# Minibinder substitutions against FliW

The target is the flagellar assembly protein FliW from Brevibacillus.

Target sequence: MMVQEKQNVSAPAASTVRFLREIPGFAGIHFYNIYEPAEGTPFYRLIPDREEFSFLLLHTFDYFKEYDFELPKHEQDLLQLIDESKILVFSIVNWGNGLKEATVNLKAPIVVNPENGTALQIIIDTEDYQVKEPLLPAIMKSR

Starting minibinder: MSEEELEERLEYYLSFKSEEELEMFIASVIRKNRDDREKLIRYLKIILEKVDNPEVRELIADVLRELSQ

Structure prediction before any mutation:
Amino acid sequence: MMVQEKQNVSAPAASTVRFLREIPGFAGIHFYNIYEPAEGTPFYRLIPDREEFSFLLLHTFDYFKEYDFELPKHEQDLLQLIDESKILVFSIVNWGNGLKEATVNLKAPIVVNPENGTALQIIIDTEDYQVKEPLLPAIMKSR
Amino acid sequence: MSEEELEERLEYYLSFKSEEELEMFIASVIRKNRDDREKLIRYLKIILEKVDNPEVRELIADVLRELSQ
């Protein structure tokens, strides 16, 4: 399944998701909530049900409209996706020392099936995208 | 967003929110106005005038510098 902007849906204000595989480094944690923590900001938080940490997320296609990747058949089957399915795509933001230094992990998107509330983080096997894509230029970019 | 709305939202963030949240608000101002360079410059100067935090001031100064090129 080729994932492009047209497969992506608008992110809801909040949703509950179950990760079908653990996020690397966060073993044993599968149930998370995604929500917009501050009105009118471009960010979401991914918060586990039972732990005290969070990830900062970007709704990837809002900032990287030409972003695309192949979702392998195995991951497509795990998520129960078909050709006409709509999905949510997020990227983890590393805030660093502030917005000026913030980066977006475009190499490891989080894919959500909003129909069943399942999620996976995948690794894109391509040279086109990087783990530390600068955020501020993407925010500033004109249409 | 009007200039009045900008000033009201800015005072809220300066009064009640963290530096991180303030910078996230600044990111939204940049994003919403990215296609109107003159308005964005004007809004960023309003923010710069009211913000005391040196790191946030440096962020705004750098963005203003980019918009001048």

All structures and binding changes here were computed by a model assessing predicted interfaces, and none was measured.

## Ser15→Lys

The Ser15→Lys variant was predicted to bind better and became the best design so far. Neither side chain at this helix 1 position made steady contact with the target, and binder Glu20 lost its salt bridge to target Arg45. The contacts did not explain the gain.

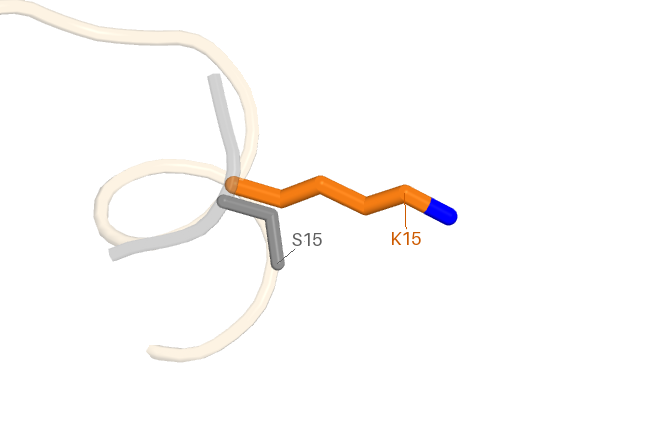
Ser15→Lys, with the old side chain gray and the new one orange; target residues, blue in these close-ups, are too distant to appear. Only one of the repeated predictions is pictured each time, with dashes for its possible hydrogen bonds; the description keeps to bonds found in a majority of the models.

## Ala27→Ser and Leu67→His

Introducing Ala27→Ser and Leu67→His sharply decreased predicted affinity, and both were dropped. The model could not place the variant reliably. Ala27, in helix 2, had rested against target Phe43 and Leu99, while Leu67, in helix 4, had grazed target Met140. Polar groups may have suited these hydrophobic neighbors poorly, though neither substitution was tested alone.

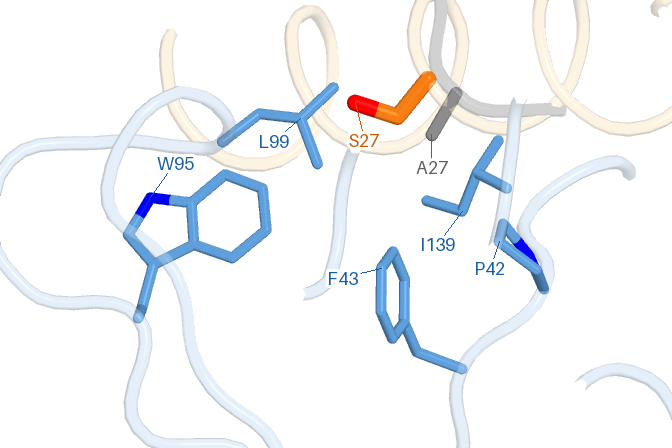
Ala27→Ser, laid onto the earlier design's pose, near target Phe43 and Leu99.

## Arg34→Met and Glu58→Leu

With Arg34→Met and Glu58→Leu, modelled binding became much worse, and neither was kept. In the binder's loop, Met34 lay against target Met140 but lacked arginine's hydrogen bond to the target Lys141 backbone. In helix 4, Leu58 gave up the salt bridge to target Lys100. Binder Asp35 also lost its hydrogen bond to the target Arg143 backbone. Any of these polar losses could have contributed.

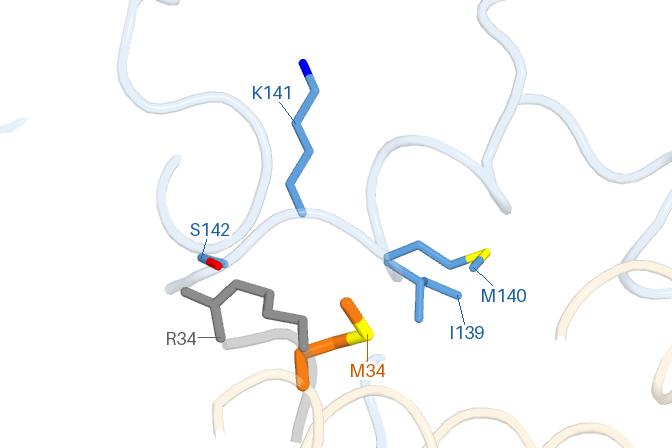
Arg34→Met beside target Met140, Lys141 and Ser142.

## Phe25→Gln and Ala27→Phe

For the Phe25→Gln and Ala27→Phe variant, the predicted interface was far weaker, so the pair was discarded. Position 25 of helix 2 only brushed the target either way. Phe27 reached well beyond alanine's contacts, to target Pro42, Tyr63, Leu135, Leu136 and Ile139. However, binder Ile30 lost target Ile139 and Met140, and binder Arg31 lost its hydrogen bond to the target Ala138 backbone. The ring may have displaced its neighbors.

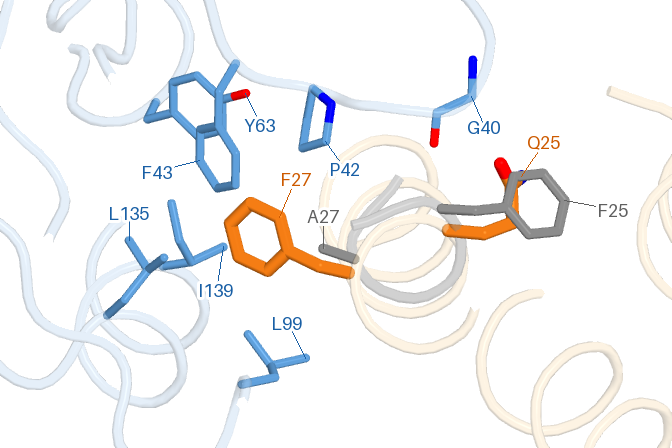
Ala27→Phe and Phe25→Gln near target Gly40, Phe43, Tyr63 and Leu99.

## Glu20→Met and Arg34→Ile

The variant with Glu20→Met and Arg34→Ile had higher predicted affinity than the best design so far and replaced it. Met20, in helix 2, kept glutamate's contact with target Trp95, plausibly offering the ring a better nonpolar partner. Ile34 gave up arginine's hydrogen bond to the target Lys141 backbone but nestled against target Met140, Lys141 and Arg143. Binder Arg31 took over that bond, and binder Arg9 gained one to the target Glu39 backbone. Neither substitution could be credited alone.

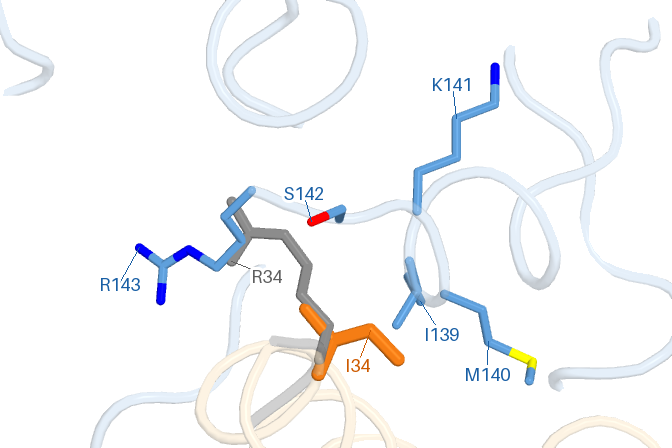
Arg34→Ile beside target Met140, Lys141 and Arg143.

## Ile34→Phe and Glu58→Met

The forecast for Ile34→Phe and Glu58→Met was much worse binding, and both were set aside. No dependable bound arrangement emerged, so the new contacts were unknown. The pair replaced the isoleucine lying along target Met140, Lys141 and Arg143 with a bulky ring, and removed an acidic partner of target Lys100.

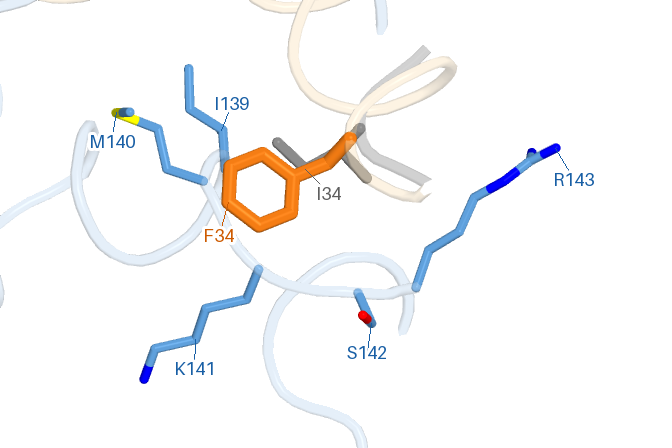
Ile34→Phe near target Met140, Lys141 and Arg143.

## Ile34→Leu

The Ile34→Leu variant was predicted to bind worse, so isoleucine stayed. Leucine retained target Met140 but lost Lys141 and Arg143. Binder Asp35 lost its hydrogen bonds to target Ser142 and Arg143, and binder Ala27 lost contact with target Leu99. Since leucine and isoleucine are isomers, shape probably mattered beyond hydrophobicity.

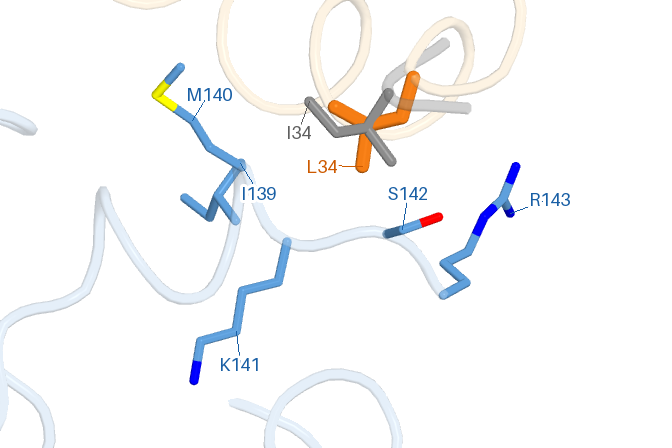
Ile34→Leu beside target residues Ile139 to Arg143.

## Ile34→Arg and Glu58→Asp

Introducing Ile34→Arg and Glu58→Asp left computed affinity about unchanged, and they were not adopted. Arg34 reclaimed the hydrogen bond to the target Lys141 backbone from binder Arg31 and made a backbone hydrogen bond to target Ser142, but brought positive charge near target Arg143. The shorter Asp58 scarcely reached target Lys100. That salt bridge thus seemed dispensable in this combination, although the remaining negative charge may still have helped.

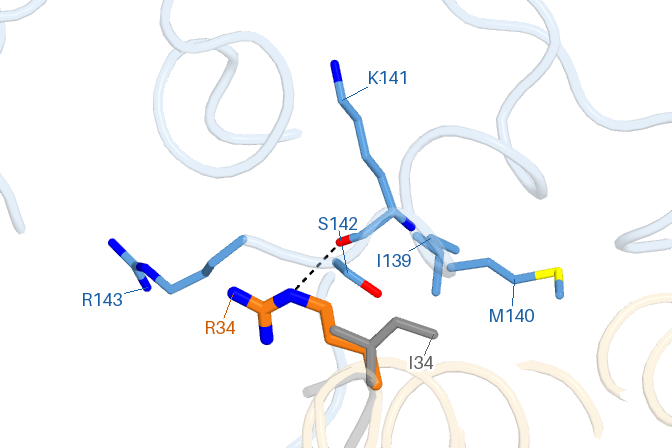
Ile34→Arg beside target Lys141, Ser142 and Arg143.

## Ile34→Asp and Glu66→Val

With Ile34→Asp and Glu66→Val, predicted binding fell steeply, and the pair was rejected. Val66, in helix 4, touched target Met140 as glutamate had. Asp34 traded isoleucine's contacts for target Ser142 alone, while binder Arg31 lost target Ile139 and its hydrogen bonds to the target Ala138 and Lys141 backbones. These losses pointed toward the short, charged aspartate without isolating it.

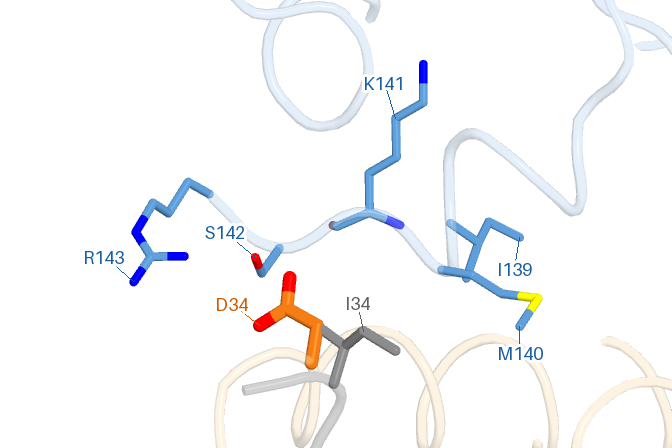
Ile34→Asp near target Met140, Lys141 and Ser142.

## Ile30→Val

For the Ile30→Val variant, the modelled interface bound about as well, and Ile30 was retained. Both side chains at this helix 2 position sat against target Ile139, suggesting that the smaller branched residue was enough for that hydrophobic contact.

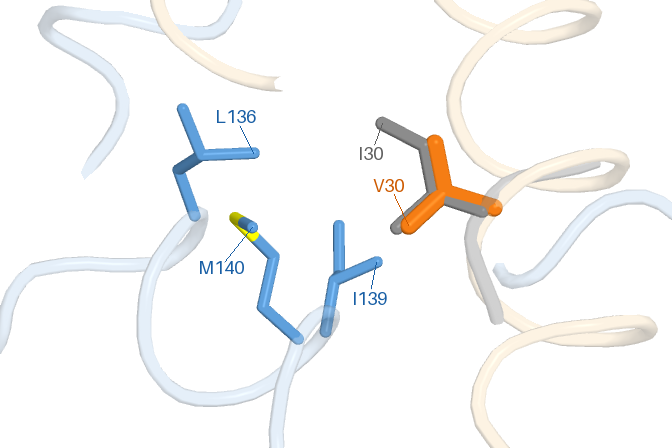
Ile30→Val near target Leu136, Ile139 and Met140.

## Leu59→Ile

The Leu59→Ile variant had lower predicted affinity than the best design so far and was dropped. Isoleucine still met target Leu99 and Lys100, but binder Leu67, farther along helix 4, lost target Met140. Branching closer to the backbone may have shifted how the helix sat.

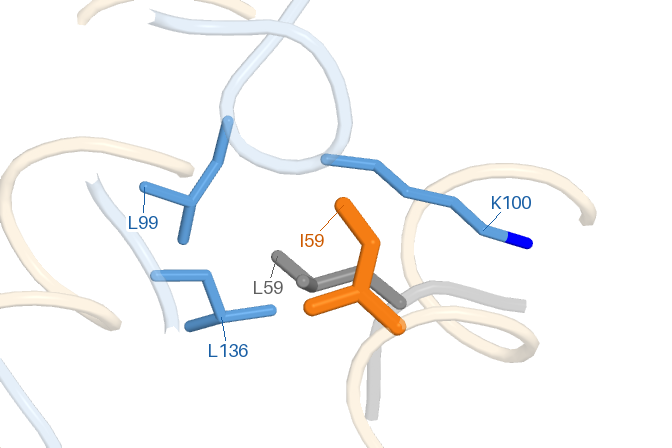
Leu59→Ile near target Leu99, Lys100 and Leu136.

## Glu23→Phe and Ile30→Val

The forecast for Glu23→Phe and Ile30→Val was far weaker binding, and neither was kept. The variant's position on the target was uncertain. Because Val30 alone had been tolerated, Phe23 was the likelier cause. Glu23, in helix 2, had lain against target Trp95 and Leu99 and hydrogen-bonded to the Leu99 backbone, a bond that a phenyl ring cannot make.

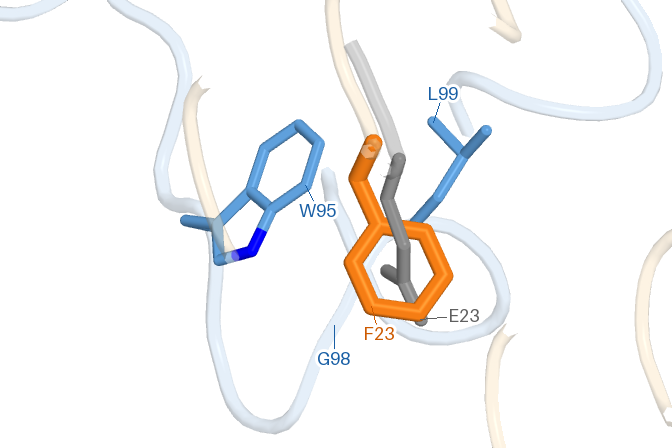
Glu23→Phe near target Trp95, Gly98 and Leu99.

## Ala61→Arg

The Ala61→Arg variant was predicted to bind about as well and was not carried forward. Neither residue at this helix 4 position had lasting contact with the target, consistent with the added length and charge making little difference.

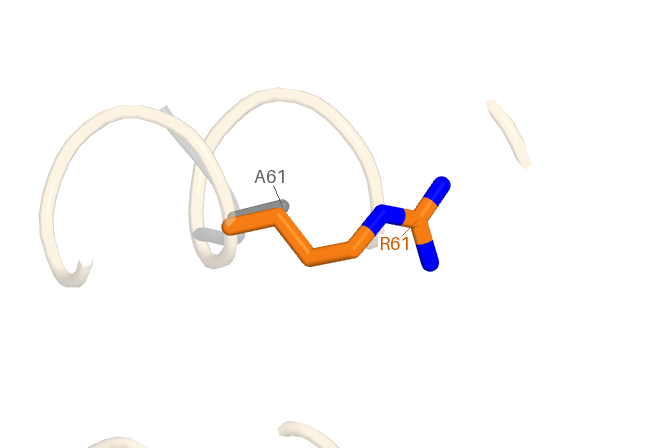
Ala61→Arg, with no target residue close enough to be drawn.

## Ile34→Phe and Asp62→Ser

Introducing Ile34→Phe and Asp62→Ser decreased predicted affinity, and both were discarded. Phe34 kept target Met140 and Lys141 but lost Arg143, while binder Arg31 lost target Ala138 and Ile139. In helix 4, Ser62 gave up the salt bridge to target Lys100, which now had the like-charged binder Arg65 nearby. The decline was milder than when Phe34 accompanied Met58, hinting that Met58 had added to that earlier loss.

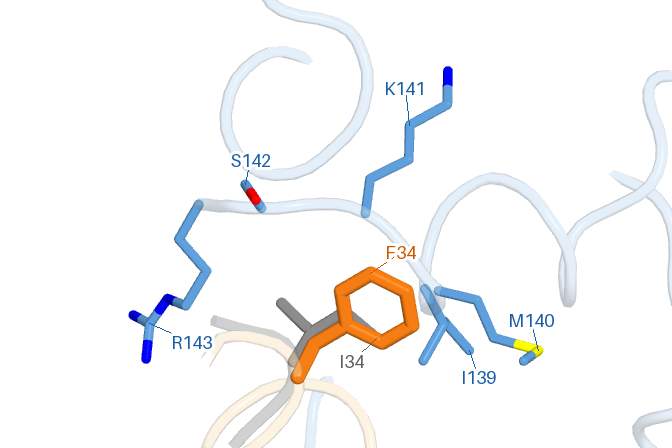
Ile34→Phe beside target Met140, Lys141 and Arg143.

## Glu23→Phe and Arg31→Lys

With Glu23→Phe and Arg31→Lys, modelled binding was much worse, and the pair was set aside. Phe23 still touched target Trp95 and Leu99 but lacked the hydrogen bond to the Leu99 backbone. Lys31, in helix 2, stayed against target Tyr63 and Ile139 but lost arginine's hydrogen bonds to the backbones of target Asp62, Ala138 and Lys141. Arginine's broad guanidinium group can bridge carbonyls more readily than lysine's amine. Its share of the loss was unclear, since Phe23 had already appeared in a much weaker design.

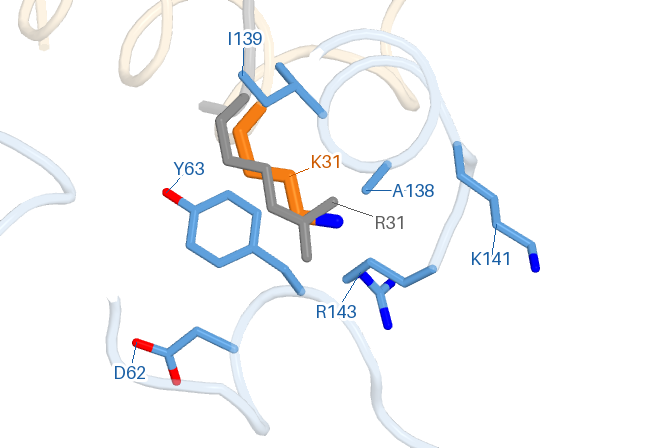
Arg31→Lys near target Asp62, Tyr63, Ala138, Ile139 and Lys141.

## Leu59→Glu and Asp62→Asn

For the Leu59→Glu and Asp62→Asn variant, the predicted interface was far weaker, and neither substitution was adopted. Glu59 gained a hydrogen bond to the target Lys100 backbone but left target Leu99. Neutral Asn62 lost the salt bridge to Lys100, and binder Arg31 lost its bond to the target Ala138 backbone. Moving the negative charge along helix 4 apparently did not compensate for these losses.

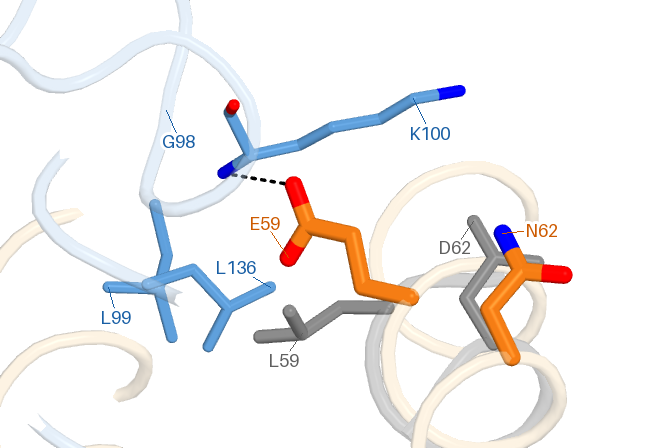
Leu59→Glu and Asp62→Asn near target Leu99 and Lys100.

## Lys32→Arg and Glu66→Asp

The variant with Lys32→Arg and Glu66→Asp had predicted affinity similar to the best design so far, which stayed in place. Like lysine, Arg32 in helix 2 only skimmed target Gly40 and Arg143, and it also grazed Glu39. The shorter Asp66 nearly lost target Met140, while binder Ala27 gained target Pro42. Both substitutions preserved charge and seemed to affect only marginal contacts.

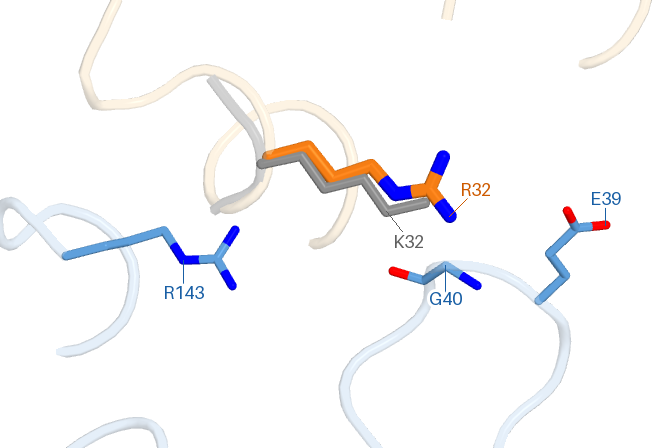
Lys32→Arg near target Glu39, Gly40 and Arg143.

## Ser28→Phe and Glu55→Lys

The forecast for Ser28→Phe and Glu55→Lys was better binding, and the variant became the best design so far. In helix 2, Phe28 extended serine's contact with target Thr41 to Gly40, where the absent side chain plausibly left room for a ring. In helix 4, Lys55 hydrogen-bonded to the backbone of target Asn97, which glutamate had only brushed. Binder Arg9 also gained a salt bridge to target Glu39, and binder Ala27 reached target Pro42. The substitutions' separate contributions were not resolved.

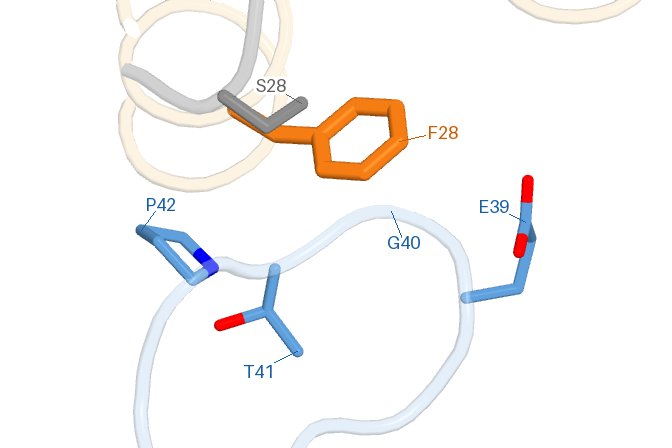
Ser28→Phe beside target Glu39, Gly40, Thr41 and Pro42.

## The resulting design

The best design overall carried Ser15→Lys, Glu20→Met, Ser28→Phe, Arg34→Ile and Glu55→Lys. It was predicted to bind far better than the starting design, with a confidently modelled interface.

Final sequence: MSEEELEERLEYYLKFKSEMELEMFIAFVIRKNIDDREKLIRYLKIILEKVDNPKVRELIADVLRELSQ

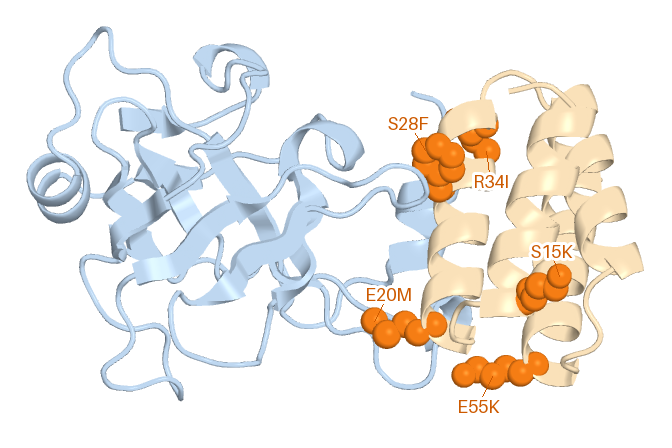
The final complex, with the target pale blue, the binder pale orange and side chains that differ from the start as orange spheres.

## What the predictions favored against FliW

The predictions favored a largely nonpolar face on binder helix 2. Met20 and Met24 covered target Leu56 and Trp95, a small Ala27 met target Pro42 and Leu99, and Phe28 lay over target Gly40 and Thr41. Either isoleucine or valine at position 30 suited target Ile139. In the loop, Ile34 fitted along target Met140, Lys141 and Arg143 better than leucine, while arginine was comparable when paired with Asp58. On helix 4, Leu59 was preferred against target Leu99 and Lys100, and Val63 and Leu67 met target Met140.

The favored polar contacts often involved the target's backbone: binder Glu23 with Leu99, Arg31 with Asp62, Ile139 and Lys141, Asp35 with Arg143, and Lys55 with Asn97. Binder Glu58 and Asp62 supplied negative charge beside target Lys100, and binder Arg9 paired with target Glu39.

Among single substitutions, the predictions argued against Leu34 and Ile59. Evidence from paired substitutions also discouraged Phe23, Ser or Phe at 27, Lys31, Phe or Asp at 34, Glu59, and neutral residues at 58 or 62. Extra contact area was no guarantee of better predicted binding when it came with the loss of neighboring packing and backbone hydrogen bonds.